A tyrosine lies among the strands of a DUF371 domain-containing protein from Thermoprotei, offering both an aromatic ring and a hydroxyl on an otherwise largely hydrophobic surface. This protein is the target, and the binder is a 118-residue nanobody, numbered sequentially rather than by an antibody scheme. The structures described here are computational predictions, and every outcome is calculated from their interfaces rather than measured.

Target sequence: MEHIIAKGHANIKATHPSTFEVTKENWLTPQGDCIIGISASKSPKQFSKEFKNIAKREDAVILAILLSNGAFDYIIGKGSEKLTFKDNTRMVFRKSSYISNNTVMIKANKAARDISRKLIDKLKKGRILHILLIAISV

Starting binder sequence: QVQLVEYGGGSVQAGGYLRLSCVASGSISRILLMGWYRQAPGKERELVASIIMDGRTIYADSVKGRFTISRDNAKNTVYLQMNSLKPEDTAVYYCAAIPLANLGRMYWGQGTQVTVSS

Here is the predicted structure of the unmutated complex.
């Protein structure tokens, strides 16, 4: 399991139709419509060996649990043997099967636009985002 | 399809306890996540507790230390032990589950009323 802590930001829109992202960078412009958290405590490169090993299985299921100030959401998707976890800045959750160095979940059931608006409203106020990321081999 | 039925709701005095159960039936596969949600009149449905197939648990801050979620995989049943009940715990409590066979689909129970009197 990975536990990532990030911050909300007033410029969070969370309107992107196919992805959502969390970044270690401490800034966000309104054009960043996939970003739901900044100043993340971890990048994909910093994830544990144990998590990466399970997530890189073709049968891996990945569960992302988002929590902020009482609000919550669940995102479920898949791992892949093609995941690299090489990016040191951003983590990207994708509805598609596209993989780059920042991809941590494919075939996600939710993109930024699909995340609970109550959760996004907390993040727009600058609240803390907790991300619990769990890989399960089935 | 998965059907969920909640049991154990009722009325109790503040400081009392209740135990809810939720039985899953139907086309049962391994269940990734089971959980309890609640909704008071005029309020949003909120997470109370979740249990993941690997045994990890998640609790809302308002119930930590008072409520305990557990599951019996052999019976496809999830339990919510509710101790030190308060009037603000009054709500309809819903069971929910995500089976592995239908990732991304959450199944819901019909709900059971819990009423806590002062």
């Amino acid at each position: 399991m990975e536990h990532i802590i990030a911050k909300g930001h007033a410029n969070i829109k969370a309107t992107h139709p196919s992805t959502f992202e969390v970044t270690k960078e401490n800034w966000l412009t309104p054009q960043g419509d996939c970003i739901i958290g900044i100043s993340a405590s971890k990048s994909p490169k910093q994830f544990s060996k144990e998590f990466k090993n399970i997530a890189k299985r073709e049968d891996a299921v990945i569960l992302a649990i988002l929590l902020s100030n009482g609000a919550f959401d669940y995102i479920i998707g898949k791992g892949s043997e093609k995941l690299t976890f090489k990016d040191n800045t951003r983590m990207v959750f994708r509805k598609s099967s596209y993989i780059s160095n920042n991809t941590v979940m494919i075939k996600a059931n939710k993109a930024a636009r699909d995340i609970s608006r109550k959760l996004i409203d907390k993040l727009k106020k600058g609240r803390i985002l907790h991300i619990l990321l769990i890989a399960i081999s089935v | 399809q998965v059907q969920l039925v909640e049991y154990g709701g009722g009325s109790v005095q503040a400081g009392g306890y209740l135990r809810l159960s939720c039985v899953a039936s139907g086309s049962i596969s391994r269940i990734l996540l089971m959980g309890w949600y609640r909704q008071a009149p005029g309020k949003e449905r909120e997470l109370v507790a979740s249990i993941i197939m690997d045994g990890r648990t998640i609790y809302a801050d308002s119930v930590k230390g008072r409520f305990t979620i557990s599951r019996d995989n052999a019976k496809n049943t999830v339990y919510l032990q509710m101790n030190s009940l308060k009037p603000e715990d009054t709500a309809v409590y819903y069971c929910a589950a995500i089976p592995l066979a239908n990732l991304g689909r959450m199944y819901w129970g019909q709900g059971t009323q819990v009423t806590v009197s002062s």

The tyrosine is the target's Y74. In the starting model it forms hydrogen bonds with the binder's Y37 and S50 and lies against the binder's L33 and M106. On one side, the nanobody framework covers target F72 and CDR2 meets target I65, L132, I134 and I136. On the other, CDR1 and CDR3 converge on target I76. Each variant is made from the running best, initially this design, and compared with it.

With L103W, the binder is predicted to outperform the running best by a wide margin. The leucine, in CDR3, touches target V61 and I76. Tryptophan keeps these contacts, extends to target G77 and K78, and forms a backbone hydrogen bond with target N109. The broad indole probably covers surface that leucine cannot reach. L103W is carried forward.

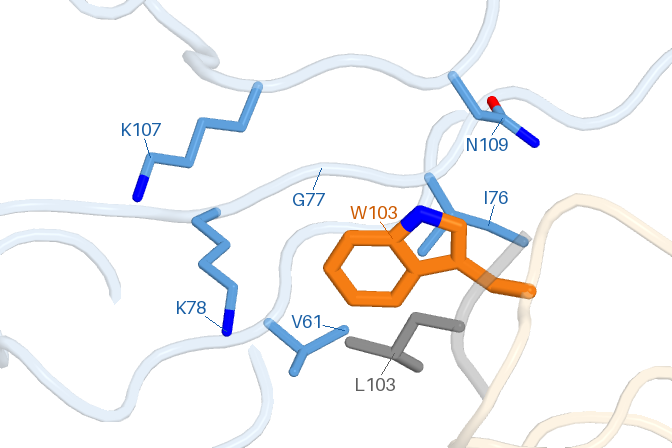
L103W near target V61, I76, G77, K78 and N109, with the old side chain in gray, the new one in orange and target residues in blue. Dashes in these pictures mark polar contacts in a single prediction; only those that persist from model to model count as bonds in the text.

The complex formed with I98Y+W103Y+M106L is likely looser than that of the running best. Among these CDR3 positions, Y98 keeps the isoleucine's contacts with target Y74 and I76 and adds a hydrogen bond to target N109, while L106 meets Y74 as methionine does. Y103, however, holds none of the tryptophan's contacts steadily, and target L63 passes from binder I52 to binder L32. The loss at 103 is the likeliest cause, though it is not isolated.

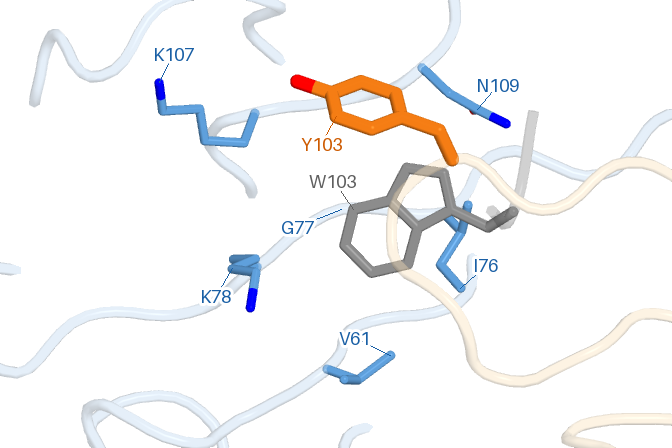
W103Y beside target V61, I76, G77, K78 and N109.

In terms of predicted binding, R56V makes the binder far inferior to the running best. The arginine, in CDR2, lies against target M1 and I134, whereas the valine variant cannot be placed reliably on the target. A short, nonpolar side chain may suit this position poorly, but the contacts do not explain so large an effect.

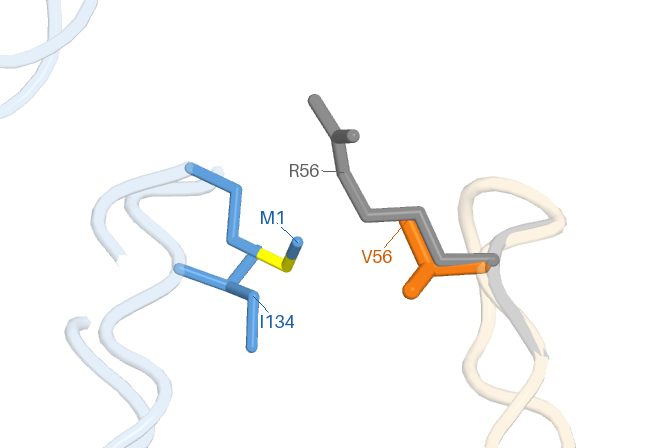
R56V near target M1 and I134, with the variant overlaid on the earlier design's pose.

The M53L+W103L variant is expected to bind much more weakly. In CDR2, L53 fails to maintain the methionine's contact with target I136, and L103 only grazes target I76, K78 and N109. Binder I52 also leaves target L63, and binder R56 leaves target M1. Both loops lose their hold, and the cost cannot be divided between the mutations.

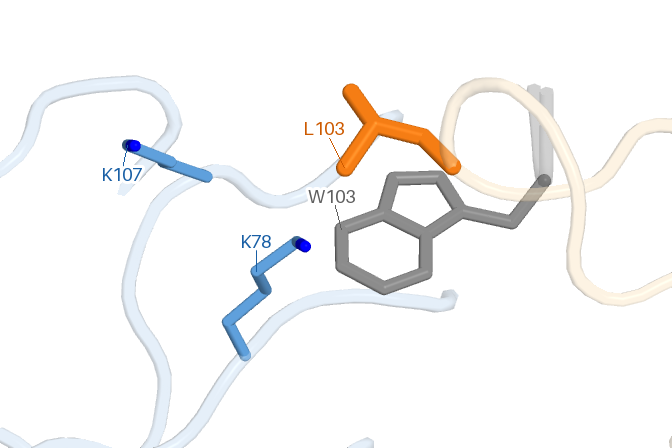
W103L near target K78 and K107, with the old binder overlaid on the new pose.

The binder bearing I52L falls far short of the running best in the prediction. Isoleucine at this CDR2 position spans target L63 and I134, but leucine retains only I134. Target Y74 also loses its packing with binder L33 and Y37 and its hydrogen bond with binder S50. Since the two side chains are isomers, the result points to shape: branching close to the backbone seems to help seat the binder around the tyrosine.

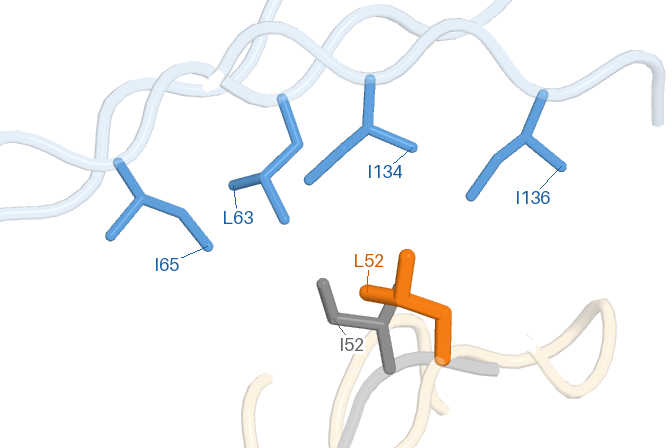
I52L among target L63, I65, I134 and I136.

If R56Q is introduced, the running best is predicted to remain the better binder. Glutamine preserves the arginine's contact with target M1 but not that with I134, and framework residue L47 parts from target F72. The penalty is milder than with valine, perhaps because a polar side chain is easier to accommodate here.

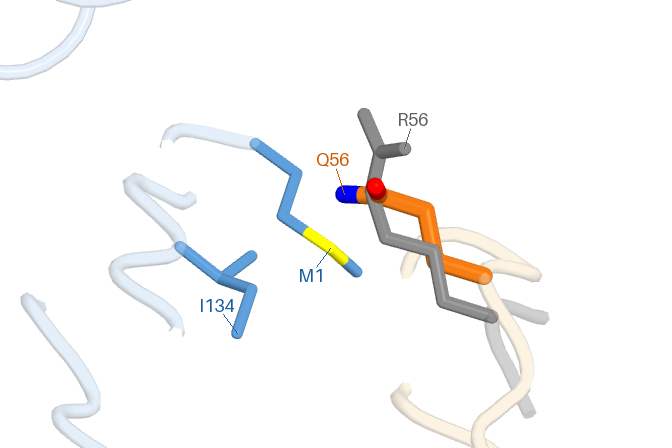
R56Q beside target M1 and I134.

With I98G, the complex is likely much looser. The isoleucine bridges target Y74 and I76, whereas glycine makes no lasting contact, and binder Y37 no longer rests against Y74. Removing the side chain presumably leaves a gap between these hydrophobic surfaces and may also make CDR3 more flexible.

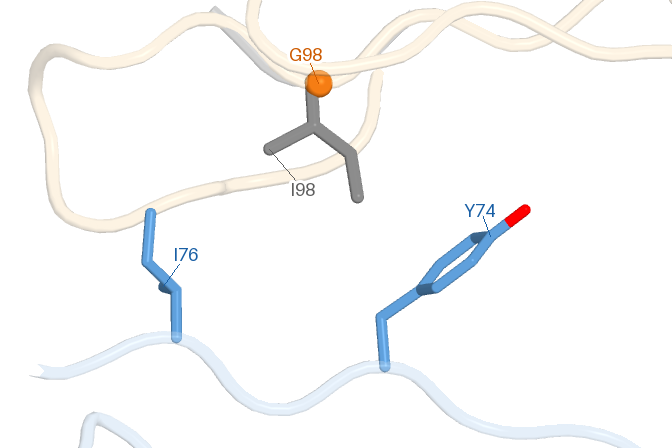
I98G beside target Y74 and I76.

As modelled, L33V+D54N+R56T makes the binder superior to the running best. In CDR1, V33 keeps the leucine's contact with target Y74 and adds target L63. In CDR2, N54 settles against target I136, which the aspartate only brushes, and a neutral amide plausibly suits that nonpolar neighbor better than a charge. T56 gives up most of the arginine's contact with target M1 and I134, so that contact appears dispensable in this combination. No mutation can be credited alone, and all three are carried forward.

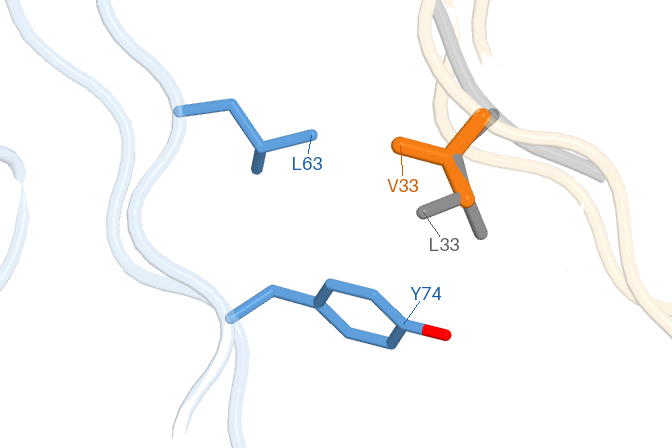
L33V beside target L63 and Y74.

Taken as a whole, the G104N+R105N variant is predicted to bind more strongly. Glycine at 104 scarcely reaches target N109, but asparagine forms a hydrogen bond with it. Binder W103 loses target G77 while coming to rest against N109 and re-establishing its backbone hydrogen bond there. Neither residue at 105 engages the target steadily. Pairing amides at this polar spot is a reasonable explanation, although an indirect effect of N105 is possible. Both mutations are carried forward.

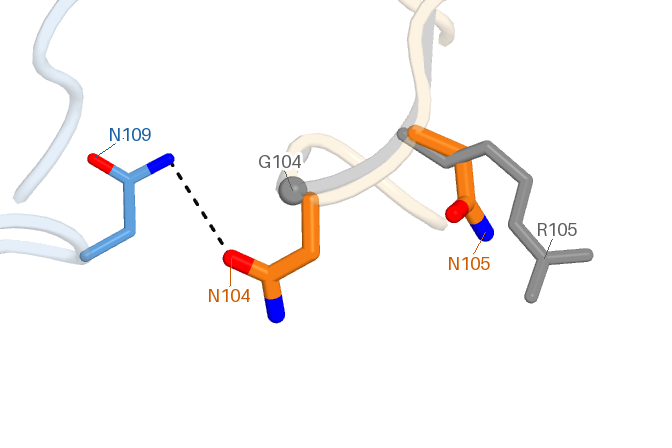
G104N+R105N near target N109.

The binder bearing W103L is computed to perform far below the running best. Leucine still touches target V61 and I76 but gives up K78 and N109, including the backbone hydrogen bond. Binder L32, V33 and Y37 lose packing with target V61, L63 and Y74, respectively. New contacts, among them a salt bridge from binder E44 to target K118, do not compensate. The tryptophan therefore seems to steady the interface well beyond its own neighbors.

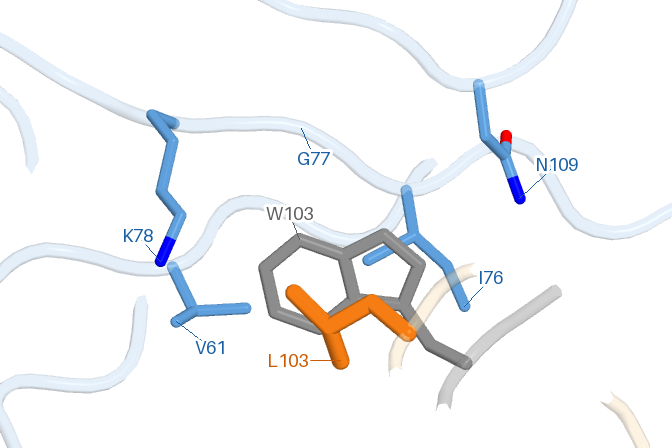
W103L near target V61, I76, G77, K78 and N109.

With V33L+W103L, the running best is expected to stay well ahead. L33 keeps target Y74 but loses L63, and L103 is again confined to target V61 and I76. Binder Y37 loses both its packing and its hydrogen bond with Y74, and binder E44 leaves target K118, although CDR2 gains some hydrophobic contact. Because W103L is costly alone, this says little about position 33.

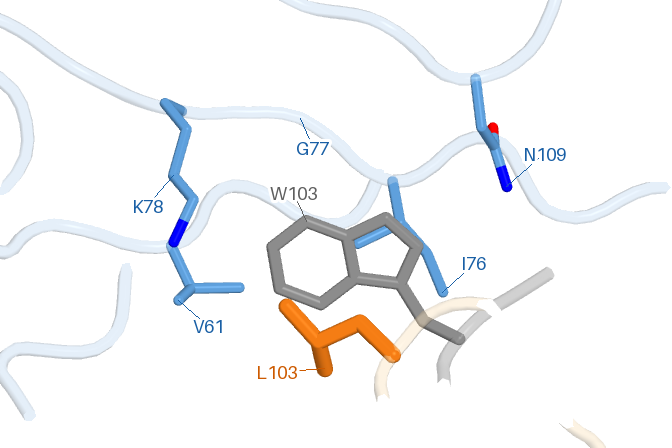
W103L, from V33L+W103L, beside target V61, I76, G77, K78 and N109.

The complex formed with I52F is likely far looser than that of the running best. Phenylalanine retains target I134 but exchanges L63 for I65. Binder N54 loses target I136, while binder W103 regains target G77. Both leucine and phenylalanine thus miss L63, suggesting that this position depends on fit more than on hydrophobic bulk.

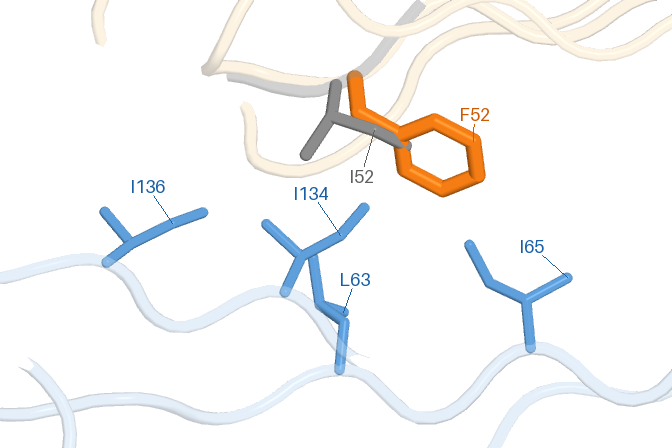
I52F among target L63, I65, I134 and I136.

For binding the target, L32T+L100S+N104L is predicted to be far inferior. In the running best, L32 covers target V61 and I76, L100 meets target V138, and N104 bonds to target N109. The variant has no dependable pose. Each mutation reverses the local chemistry, placing hydroxyls against hydrocarbon or a hydrocarbon against an amide, so any of them could contribute.

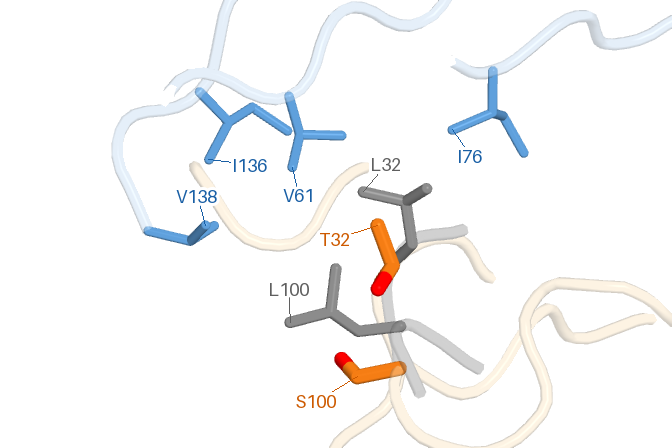
L32T and L100S near target V61, I76, I136 and V138, with the variant overlaid on the earlier design's pose.

All told, L32Y+N54D+N104T is expected to bind much more weakly. Its position on the target is uncertain, so the former contacts of L32 with target V61 and I76, N54 with target I136 and N104 with target N109 cannot be followed. Earlier designs dock with D54, which casts more suspicion on the bulky tyrosine or the shorter threonine.

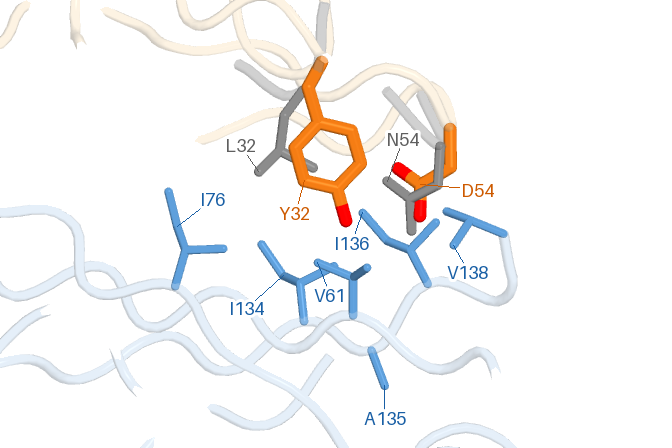
L32Y and N54D near target V61, I76, I134, I136 and V138, with the variant overlaid on the earlier design's pose.

The binder bearing W103L+N104G greatly underperforms the running best in the models. L103 retains only target I76, and G104 merely skims target I76 and N109, so both positions lose their hydrogen bonds to N109. Binder L32, E44 and L47 also lose contacts, while binder M53 and W108 pick up target I136 and F72. These gains apparently cannot replace the CDR3 anchor.

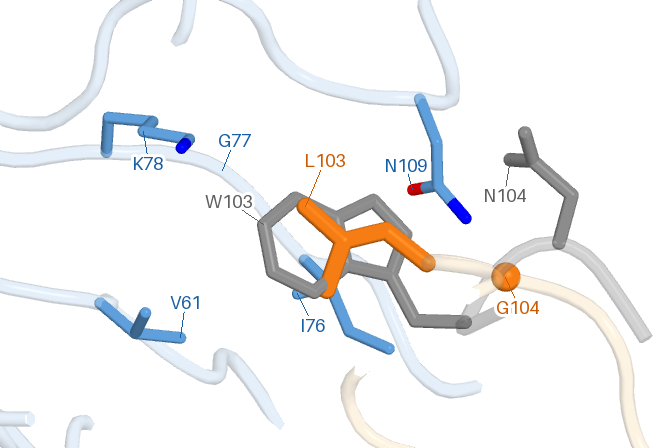
W103L+N104G near target V61, I76, G77, K78 and N109.

If T56V+I98Q+L100Q is adopted, the running best is predicted to be much the stronger binder. No reliable arrangement emerges for this complex. T56 has little target contact to lose, but the glutamines put polar amides where I98 meets target Y74 and I76 and L100 meets target V138. That mismatch is a plausible cause, although valine at 56 also unsettles an earlier design on its own.

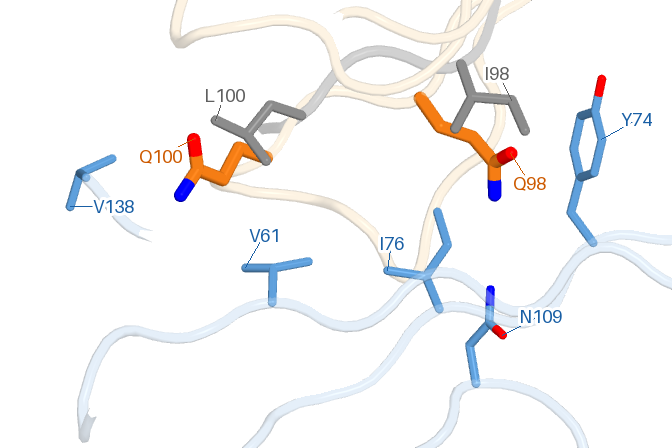
I98Q and L100Q near target V61, Y74, I76, N109 and V138.

With L32T+I58M, the complex is likely much looser. L32 ordinarily covers target V61 and I76, and I58, in CDR2, sits against target I65 and L132. The variant yields no trustworthy placement. Threonine offers less nonpolar surface and methionine replaces a compact side chain with a flexible one, but their effects cannot be separated.

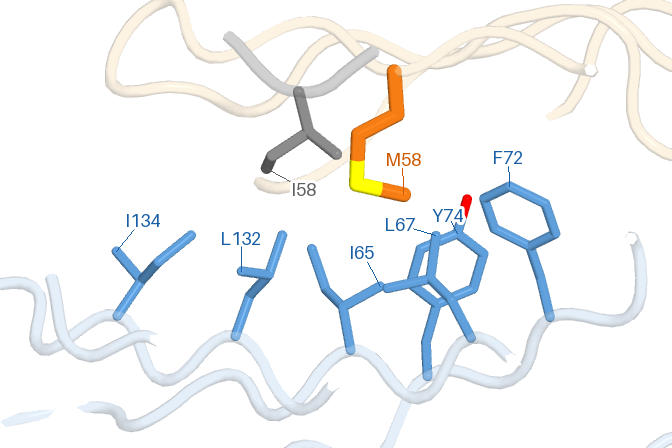
I58M among target I65, L67, F72, Y74, L132 and I134.

In terms of predicted binding, L32D leaves the binder far inferior to the running best. The leucine's contacts with target V61 and I76 give way to an unresolved pose. Burying a carboxylate against these side chains would cost it its hydration without supplying a partner. Every variant altered at 32 loses its pose, and this one shows that a change there alone can suffice.

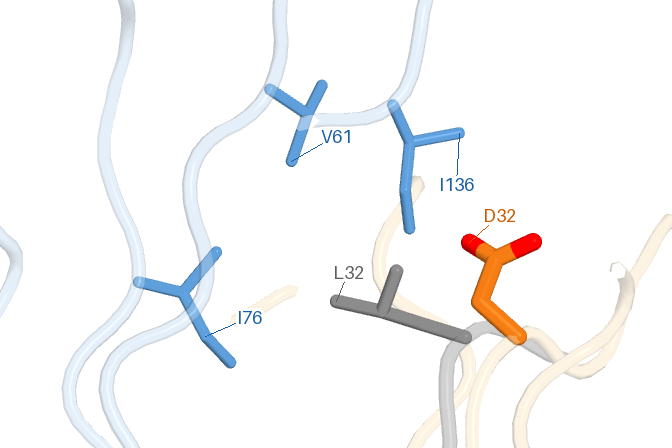
L32D near target V61, I76 and I136, with the variant overlaid on the earlier design's pose.

The best design overall is L33V+D54N+R56T+L103W+G104N+R105N. It has a confidently modelled interface and is predicted to bind far better than the starting nanobody.

Final binder sequence: QVQLVEYGGGSVQAGGYLRLSCVASGSISRILVMGWYRQAPGKERELVASIIMNGTTIYADSVKGRFTISRDNAKNTVYLQMNSLKPEDTAVYYCAAIPLANWNNMYWGQGTQVTVSS

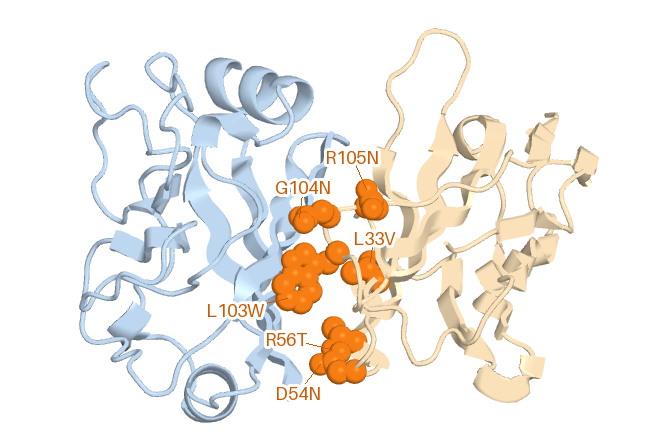
The final complex, with the target in pale blue, the binder in pale orange and side chains that differ from the start as orange spheres.

The predictions favor a binder that encloses target Y74, with hydrogen bonds from binder Y37 and S50 and nonpolar contact from V33, I98 and M106. Around it, they favor closely fitted aliphatic side chains: leucine at 32 for target V61 and I76, isoleucine at 52 for target L63 and I134, and isoleucine at 98 for target Y74 and I76. Binder L47, I58 and L100 extend this cover to target F72, I65, L132 and V138, though none is tested alone. The clearest preference is for tryptophan at 103, reaching from target V61 and I76 to K78 and N109. Asparagine at 104, bonded to target N109, is favored as part of a combination, as are valine at 33 and asparagine at 54.

The same predictions argue against shrinking W103, reshaping I52, removing the side chain at 98, placing an acidic residue at 32 or using valine at 56. With less certainty, they also disfavor polar replacements for the binder's aliphatic contact residues. This target appears to want precise hydrophobic fit across its strands, with polar groups placed where its Y74 and N109 can pair with them.